The binder covers a surface of TonB from Methylobacterium that takes in a loop near the start of the chain, the side of a helix, a strand near the far end, and the short helix and loop leading into that strand. The binder is a nanobody, and both chains are numbered sequentially as shown, not by an antibody scheme.

Target sequence: MSSRLLTHGTVLLGLLLVPWPAQARTGVTPAVRNWLSALVTRIDAVDRTDRRGETRGAAGTVVVRVAIAPDGSVRQAEIESSSGSPGLDRRALRAVRGASPFKPPPAELLAETGVADLSVPVQFGP

Starting nanobody: QVQLQESGGGLVQAGGSLRLSCKASGINGKILIDTWYRQAPGKERELVALISLYGVIFTVDSVKGRFTISRDNVQNTVYLEMNNLKPEDTAVYYCNAVLEETGKEYWGQGTQVTVSS

Predicted complex (target, then binder):
Amino acid sequence: MSSRLLTHGTVLLGLLLVPWPAQARTGVTPAVRNWLSALVTRIDAVDRTDRRGETRGAAGTVVVRVAIAPDGSVRQAEIESSSGSPGLDRRALRAVRGASPFKPPPAELLAETGVADLSVPVQFGP
Amino acid sequence: QVQLQESGGGLVQAGGSLRLSCKASGINGKILIDTWYRQAPGKERELVALISLYGVIFTVDSVKGRFTISRDNVQNTVYLEMNNLKPEDTAVYYCNAVLEETGKEYWGQGTQVTVSS
């Protein structure tokens, strides 16, 4: 009987199961969920209104690393993963930068750094 | 019934690597957000990383560059690849999933990660 590894230190306590505190079972708040959804929607809306058209019909995914300040402004945006198309990469950066300002990030995403530092996939086509 | 099952924890030397998995079963619909949390002895639970349905990733600074979250949407499995582990990463790691349609939240039982110096 190999009970050497406890899912909780609870075997140690003889209570075997330390009840999870209600706090420990609280996940991401609705604010975080809504904010992440709004972020994606905002970027998509900005891209759809971009009339430059230089990459019309192209398909691919660009991953943009973006740092968002507490006021929602974009502090930094850079290509984390290229689509392989410089045109799509430029378009993705324009959409992310043009989406500034976003709604203020929830505090949960600002811990330690003072910015929300995210990897955001921006998909184009079909 | 929705269940989340973590695996991949264990004892590892500092500088080592582990890959945690969290498999979700009994899901009707899509998971909106998968999150890894951890709780070290004597400390409050803290967010480690999350990945949304749309692929947006957030990772806390203390593990950035060392931990990578990813998701297999076919298998309903989220991973936490942990590299260059440090003693301060010692904690119980929990996965959490929020369903898109219902907003219901589910937790795994936790898996112990112990990093020895």
């Amino acid at each position: 009987m190999s009970s050497r590894l406890l899912t909780h230190g609870t075997v140690l306590l003889g209570l075997l199961l330390v009840p999870w505190p209600a706090q420990a079972r609280t996940g991401v708040t609705p604010a975080v969920r809504n904010w992440l959804s709004a972020l994606v929607t905002r970027i998509d809306a900005v891209d759809r209104t971009d009339r430059r058209g230089e990459t019309r019909g192209a398909a691919g995914t660009v991953v943009v690393r973006v740092a968002i300040a507490p006021d929602g402004s974009v502090r930094q945006a850079e290509i984390e993963s290229s689509s392989g198309s410089p045109g799509l990469d430029r378009r993705a950066l324009r959409a992310v930068r043009g989406a500034s300002p976003f709604k203020p990030p929830p505090a949960e995403l600002l811990a330690e750094t003072g910015v929300a530092d995210l990897s955001v996939p921006v998909q184009f086509g079909p | 019934q929705v269940q989340l099952q973590e695996s991949g924890g264990g004892l590892v030397q500092a500088g080592g690597s582990l890959r945690l998995s969290c498999k979700a079963s009994g899901i009707n619909g899509k998971i909106l957000i998968d999150t890894w949390y951890r709780q070290a002895p004597g400390k409050e639970r803290e967010l480690v990383a999350l990945i949304s349905l749309y692929g947006v990733i957030f990772t806390v600074d203390s593990v950035k560059g060392r931990f990578t979250i990813s998701r297999d949407n076919v298998q309903n499995t989220v991973y936490l690849e942990m590299n260059n582990l440090k003693p301060e990463d010692t904690a119980v790691y929990y996965c959490n999933a929020v369903l898109e349609e219902t907003g219901k939240e589910y937790w795994g039982q936790g898996t112990q990660v112990t990093v020895s110096s």

All structures here are modelled, and each mutation's effect is inferred from the predicted interface, not measured. Mutations are always in the binder. Each variant is built on, and compared with, the best design so far, called the current lead.

## V98L in CDR3

What happens when a valine in CDR3 grows by one carbon? V98L is predicted to destabilize the complex. The valine rests against the target's R33, on the helix, and the leucine does the same, so the contacts offer no clear explanation. The larger side chain finds no new partner, and the starting design remains the current lead.

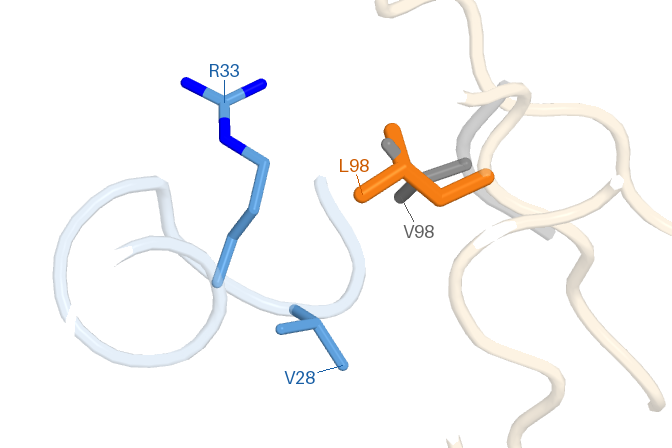
V98L is shown beside target residues V28 and R33, with the old side chain in gray, the new one in orange and the target's residues in blue. In every panel, a dashed line is a polar contact in that particular model; the text goes by what most predictions agree on, which may be fewer bonds.

## F58L in CDR2

Can an aliphatic side chain stand in for an aromatic ring? F58L is predicted to make the complex less stable, and the phenylalanine stays. Both side chains lie against the target's L109 and L118, bridging the short helix and the strand. Elsewhere, binder I33 gains contact with target L36, and binder E105 with target T26, without making up the difference. The broad ring probably covers this hydrophobic patch more fully than leucine can.

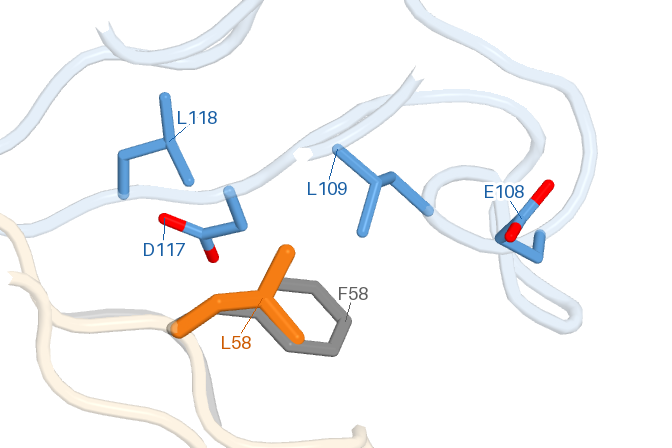
F58L is shown with target residues E108, L109, D117 and L118.

## E105Q in CDR3

How does the interface respond when an acid becomes its neutral amide? E105Q is predicted to stabilize the complex, and this variant becomes the current lead. The glutamate forms a hydrogen bond with the backbone of target G27. The glutamine reaches the backbone of T26, G27 and V28, and also settles against G27.

A charged carboxylate can only accept hydrogen bonds, whereas an amide can both donate and accept them. That versatility likely suits a loop that exposes backbone NH and carbonyl groups, and a neutral group also costs less to pull away from water.

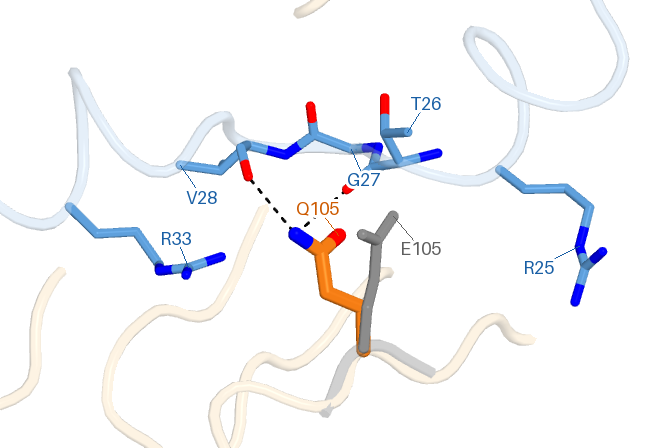
E105Q is shown with target residues R25, T26, G27, V28 and R33.

## G55M in CDR2

What comes of giving a glycine a long side chain? With G55M, the complex is predicted to be strongly destabilized, so the mutation is dropped. The glycine only grazes the target's S119 and P121. Methionine makes fuller contact with P121, but neighboring binder residue V56 loses its contact with target L36. Glycine allows backbone shapes that other residues adopt poorly, so the replacement may strain the CDR2 turn, or its bulk may push the loop out of place.

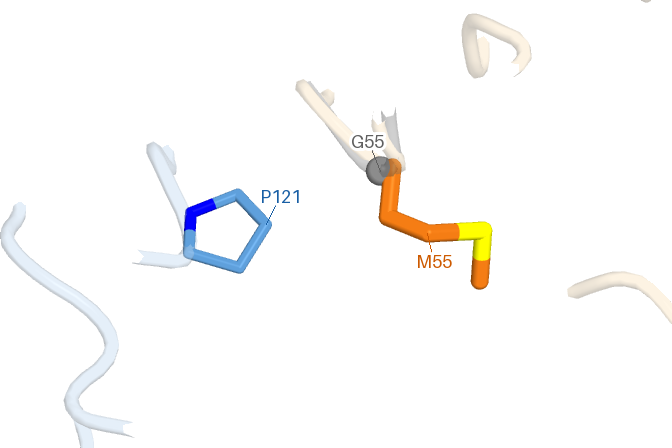
G55M is shown next to target residue P121.

## K104A in CDR3

Does trimming a lysine to alanine matter? K104A leaves the predicted stability about unchanged, and the current lead keeps its lysine. Neither side chain has a lasting contact with the target, which fits the neutral result. Elsewhere, binder Y54 loses contact with target S37 and V40, and binder V56 with target L36. These contacts between CDR2 and the helix can evidently disappear from a model at little cost.

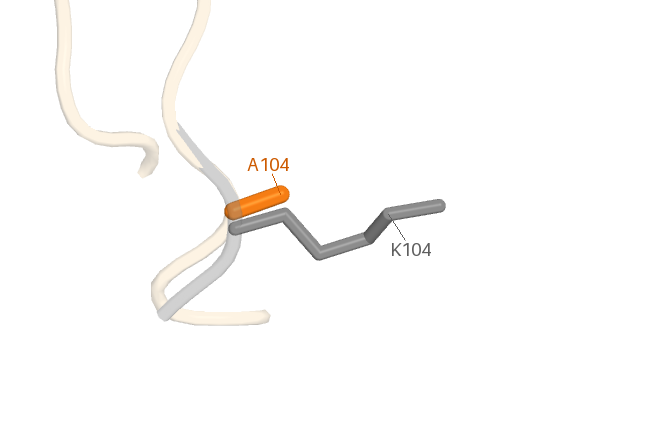
K104A is shown with no target residue close enough to be drawn.

## I33L in CDR1

Are isoleucine and its isomer leucine interchangeable here? The prediction for I33L is a destabilized complex, so isoleucine is retained. The binder's I33 sits against both V28 in the target's loop and R33 on its helix. Leucine keeps V28 but trades R33 for L36. Binder Y37 also gains contact with target V28, while binder Y54 and V56 lose target S37 and L36, respectively.

The two side chains differ in where they branch. Isoleucine, which branches close to the backbone, may be the better fit between V28 and the hydrocarbon stem of R33.

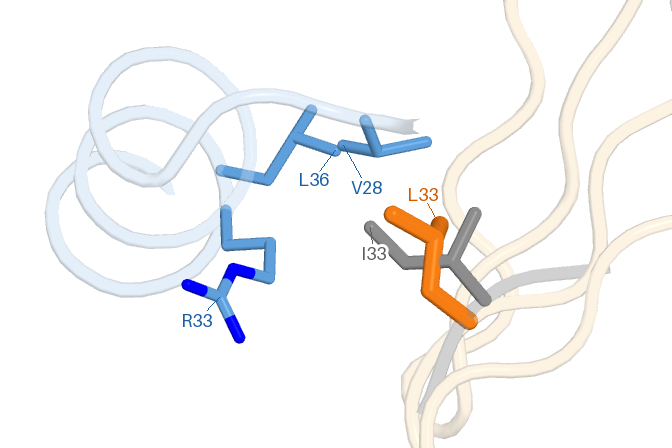
I33L is shown with target residues V28, R33 and L36.

## T35I in CDR1

What if a small polar residue becomes larger and hydrophobic? T35I is expected to destabilize the complex and is not carried forward. The threonine only brushes target V28, whereas the isoleucine presses against it, and binder R45 gains contact with target R25. However, binder I33 loses its own contact with V28. The new side chain seems to compete with I33 for the same surface, replacing a useful contact instead of adding to it.

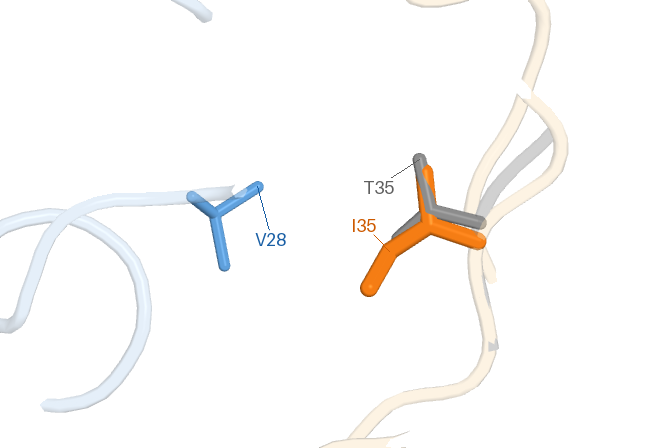
T35I is shown beside target residue V28.

## V98Q in CDR3

How does a polar side chain fare at position 98? V98Q makes no appreciable difference to predicted stability, and valine stays in the current lead. Where valine leans on target R33, glutamine has only glancing contact with R33 and V28. Since loosening this contact costs so little, hydrophobic packing here is probably not a main support of the interface. The earlier penalty for leucine may have more to do with its particular shape.

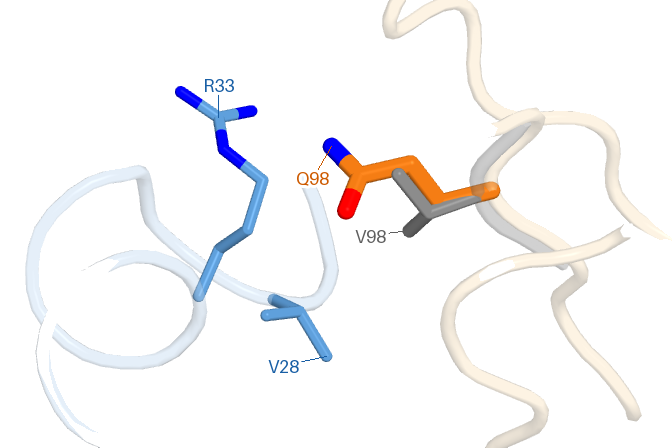
V98Q is shown with target residues V28 and R33.

## T35K in CDR1

What does a long, positively charged residue do at position 35? T35K is predicted to destabilize the complex severely, and it is discarded. The threonine lies at the edge of target V28, but the lysine variant has no reliably modelled binding arrangement, so its contacts cannot be read. Lysine would plausibly crowd the site and bury a charge beside a hydrophobic residue. Together with T35I, this suggests that the position has little spare room.

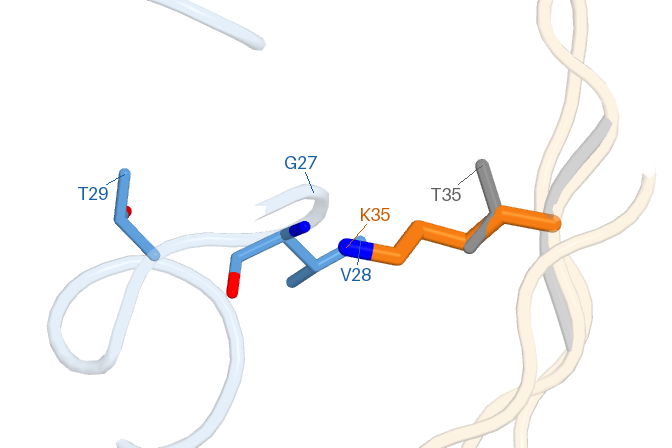
T35K, laid onto the earlier design's pose, is shown with target residues G27, V28 and T29.

## V56E in CDR2

Can an acid take the place of the valine in CDR2? A large destabilization is predicted for V56E, leaving the current lead as it is. The valine nestles among the target's L36, L118 and V120, a hydrophobic patch where helix meets strand. With glutamate, the binder can no longer be placed on the target with confidence. The likely reason is that a carboxylate would have to shed its water in a site with no charged partner to compensate.

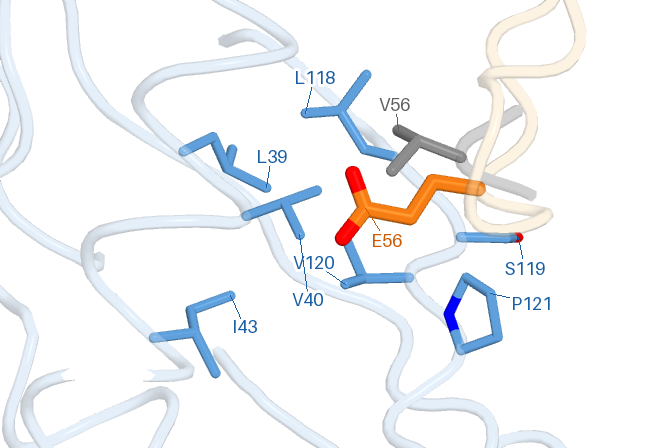
V56E, laid onto the earlier design's pose, is shown with target residues L39, V40, I43 and L118 to P121.

## V98N in CDR3

What about a shorter amide at position 98? V98N is predicted to be roughly neutral for the complex and is not adopted. Asparagine replaces valine's nonpolar contact with target R33 with a hydrogen bond to the same residue, while binder Y54 loses contact with target S37. The exchange appears about even, perhaps because a hydrogen bond to an arginine largely replaces bonds that both partners would otherwise make with water.

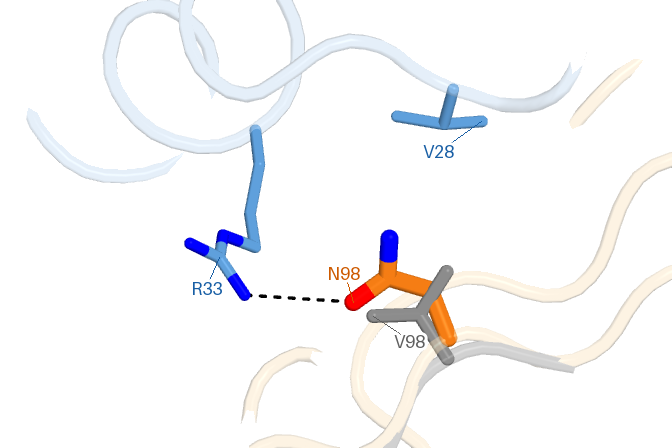
V98N is shown with target residues V28 and R33.

## V56I in CDR2

What does one extra carbon do at position 56? Predicted stability holds about level with V56I, so the valine is kept. Isoleucine touches the same target residues, L36, L118 and V120, although binder V98 loses contact with target R33. Unlike glutamate, isoleucine preserves the branched, nonpolar character of the position. The patch seems to accept the added bulk without rewarding it.

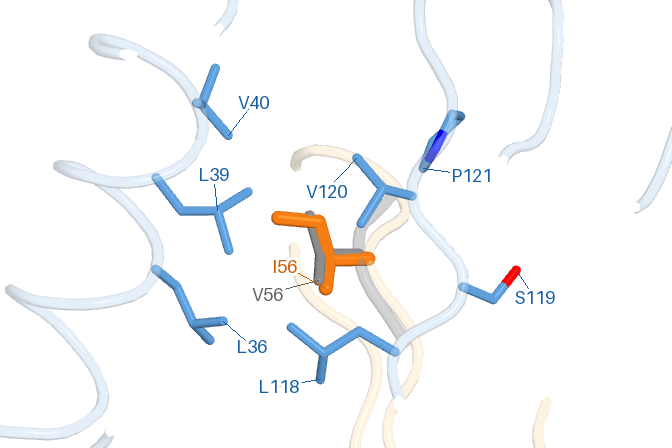
V56I is shown with target residues L36, L39, V40 and L118 to P121.

## L32E in CDR1

How does the complex take a change from leucine to glutamate in CDR1? L32E is predicted to stabilize it, and the variant becomes the current lead, carrying L32E/E105Q. The leucine merely rests against target R33, whereas the glutamate forms a salt bridge with it. Binder Y54 loses target S37 and binder V56 loses target L36, yet the design still comes out ahead.

Arginine has a hydrocarbon stem and a positively charged tip. Pairing that tip with an acid, while binder I33 continues to touch the same residue, probably makes better use of both features.

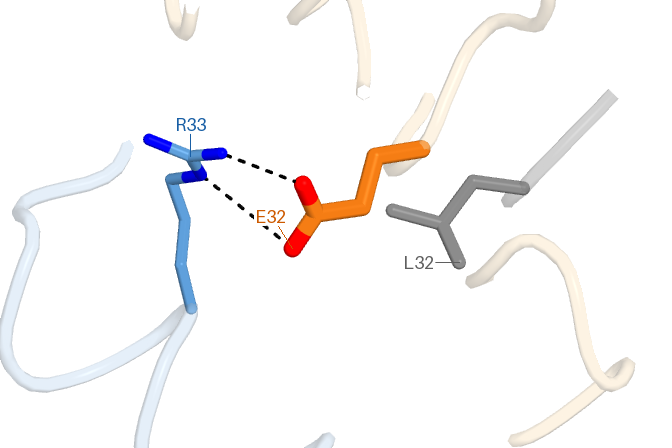
L32E is shown beside target residue R33.

## V56E alongside L32E

Does glutamate at position 56 behave differently in the new current lead? V56E is again predicted to destabilize the complex greatly, and is again left out. In this background the valine contacts target L118 and V120, and replacing it leaves no trustworthy model of the bound state. The contrast with L32E suggests that an acid's value depends on what it faces: an arginine offers a partner for its charge, while a hydrophobic patch offers none.

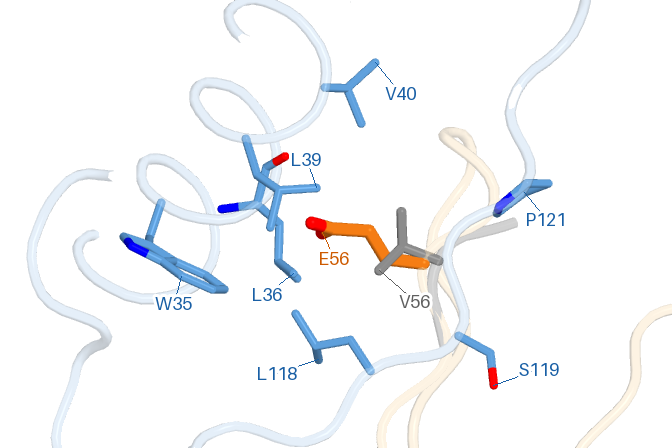
V56E, laid onto the earlier design's pose, is shown with target residues W35, L36, L39, V40, L118, S119 and P121.

## I33Y in CDR1

What follows from placing an aromatic ring at position 33? I33Y is predicted to destabilize the complex sharply, so the isoleucine remains. Tyrosine keeps the contacts with target V28 and R33, adds L36, and forms a hydrogen bond to the backbone of R33. Binder L50 also gains contact with target V28, but binder V56 loses target L118.

The bulky ring may wedge the two proteins into a poorer fit, disturbing CDR2 on the strand. As with leucine here, reaching L36 brings no net benefit, and more contacts at one position need not mean a better interface.

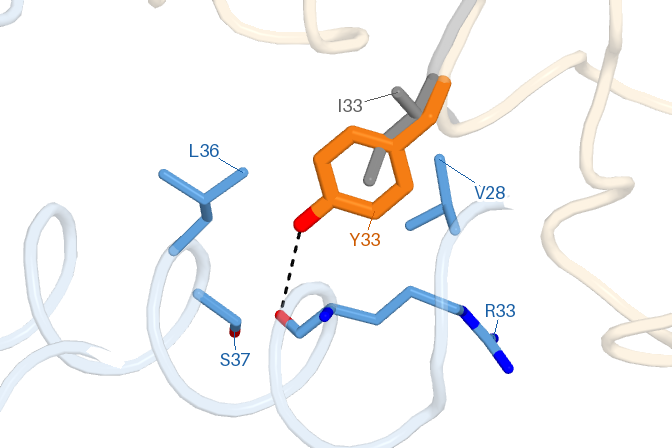
I33Y is shown with target residues V28, R33, L36 and S37.

## What this target asks of a binder

The best design overall carries L32E/E105Q. It has a confidently modelled interface and is predicted to form a more stable complex than the starting nanobody.

Final nanobody: QVQLQESGGGLVQAGGSLRLSCKASGINGKIEIDTWYRQAPGKERELVALISLYGVIFTVDSVKGRFTISRDNVQNTVYLEMNNLKPEDTAVYYCNAVLEETGKQYWGQGTQVTVSS

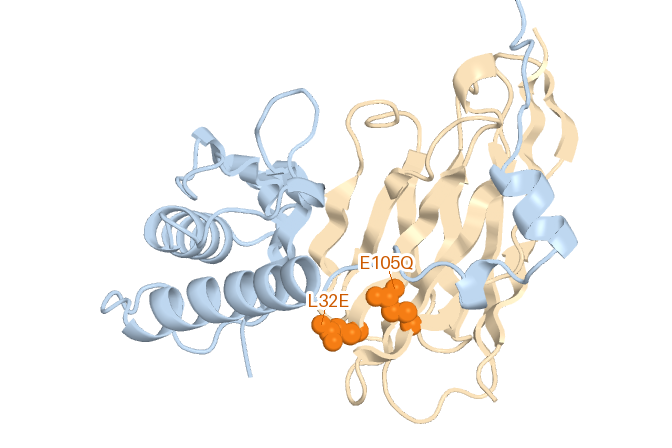
The whole final complex is shown with the target in pale blue, the binder in pale orange and the side chains that differ from the start as orange spheres.

Along the target's early loop and helix, the predictions favor an acid at binder position 32 to pair with target R33, and a neutral amide at 105, which in the final model lies against target G27 and hydrogen-bonds to the backbone of V28. They also favor isoleucine at 33 and a small residue, threonine, at 35, both touching target V28.

On the strand side, they favor valine or isoleucine at binder position 56 against target L118 and V120, phenylalanine at 58 against target L109 and L118, and glycine at 55. The final model also retains a backbone hydrogen bond between binder I57 and target S119, a hydrogen bond from binder Y37 to the backbone of target V28, and a salt bridge between binder K64 and target D117, though no variant tests these.

Binder position 104 tolerates alanine, and 98 tolerates glutamine or asparagine but fares worse with leucine. The changes to avoid, by these predictions, are an acid at 56, added bulk at 33, 35 or 55, and leucine in place of I33 or F58.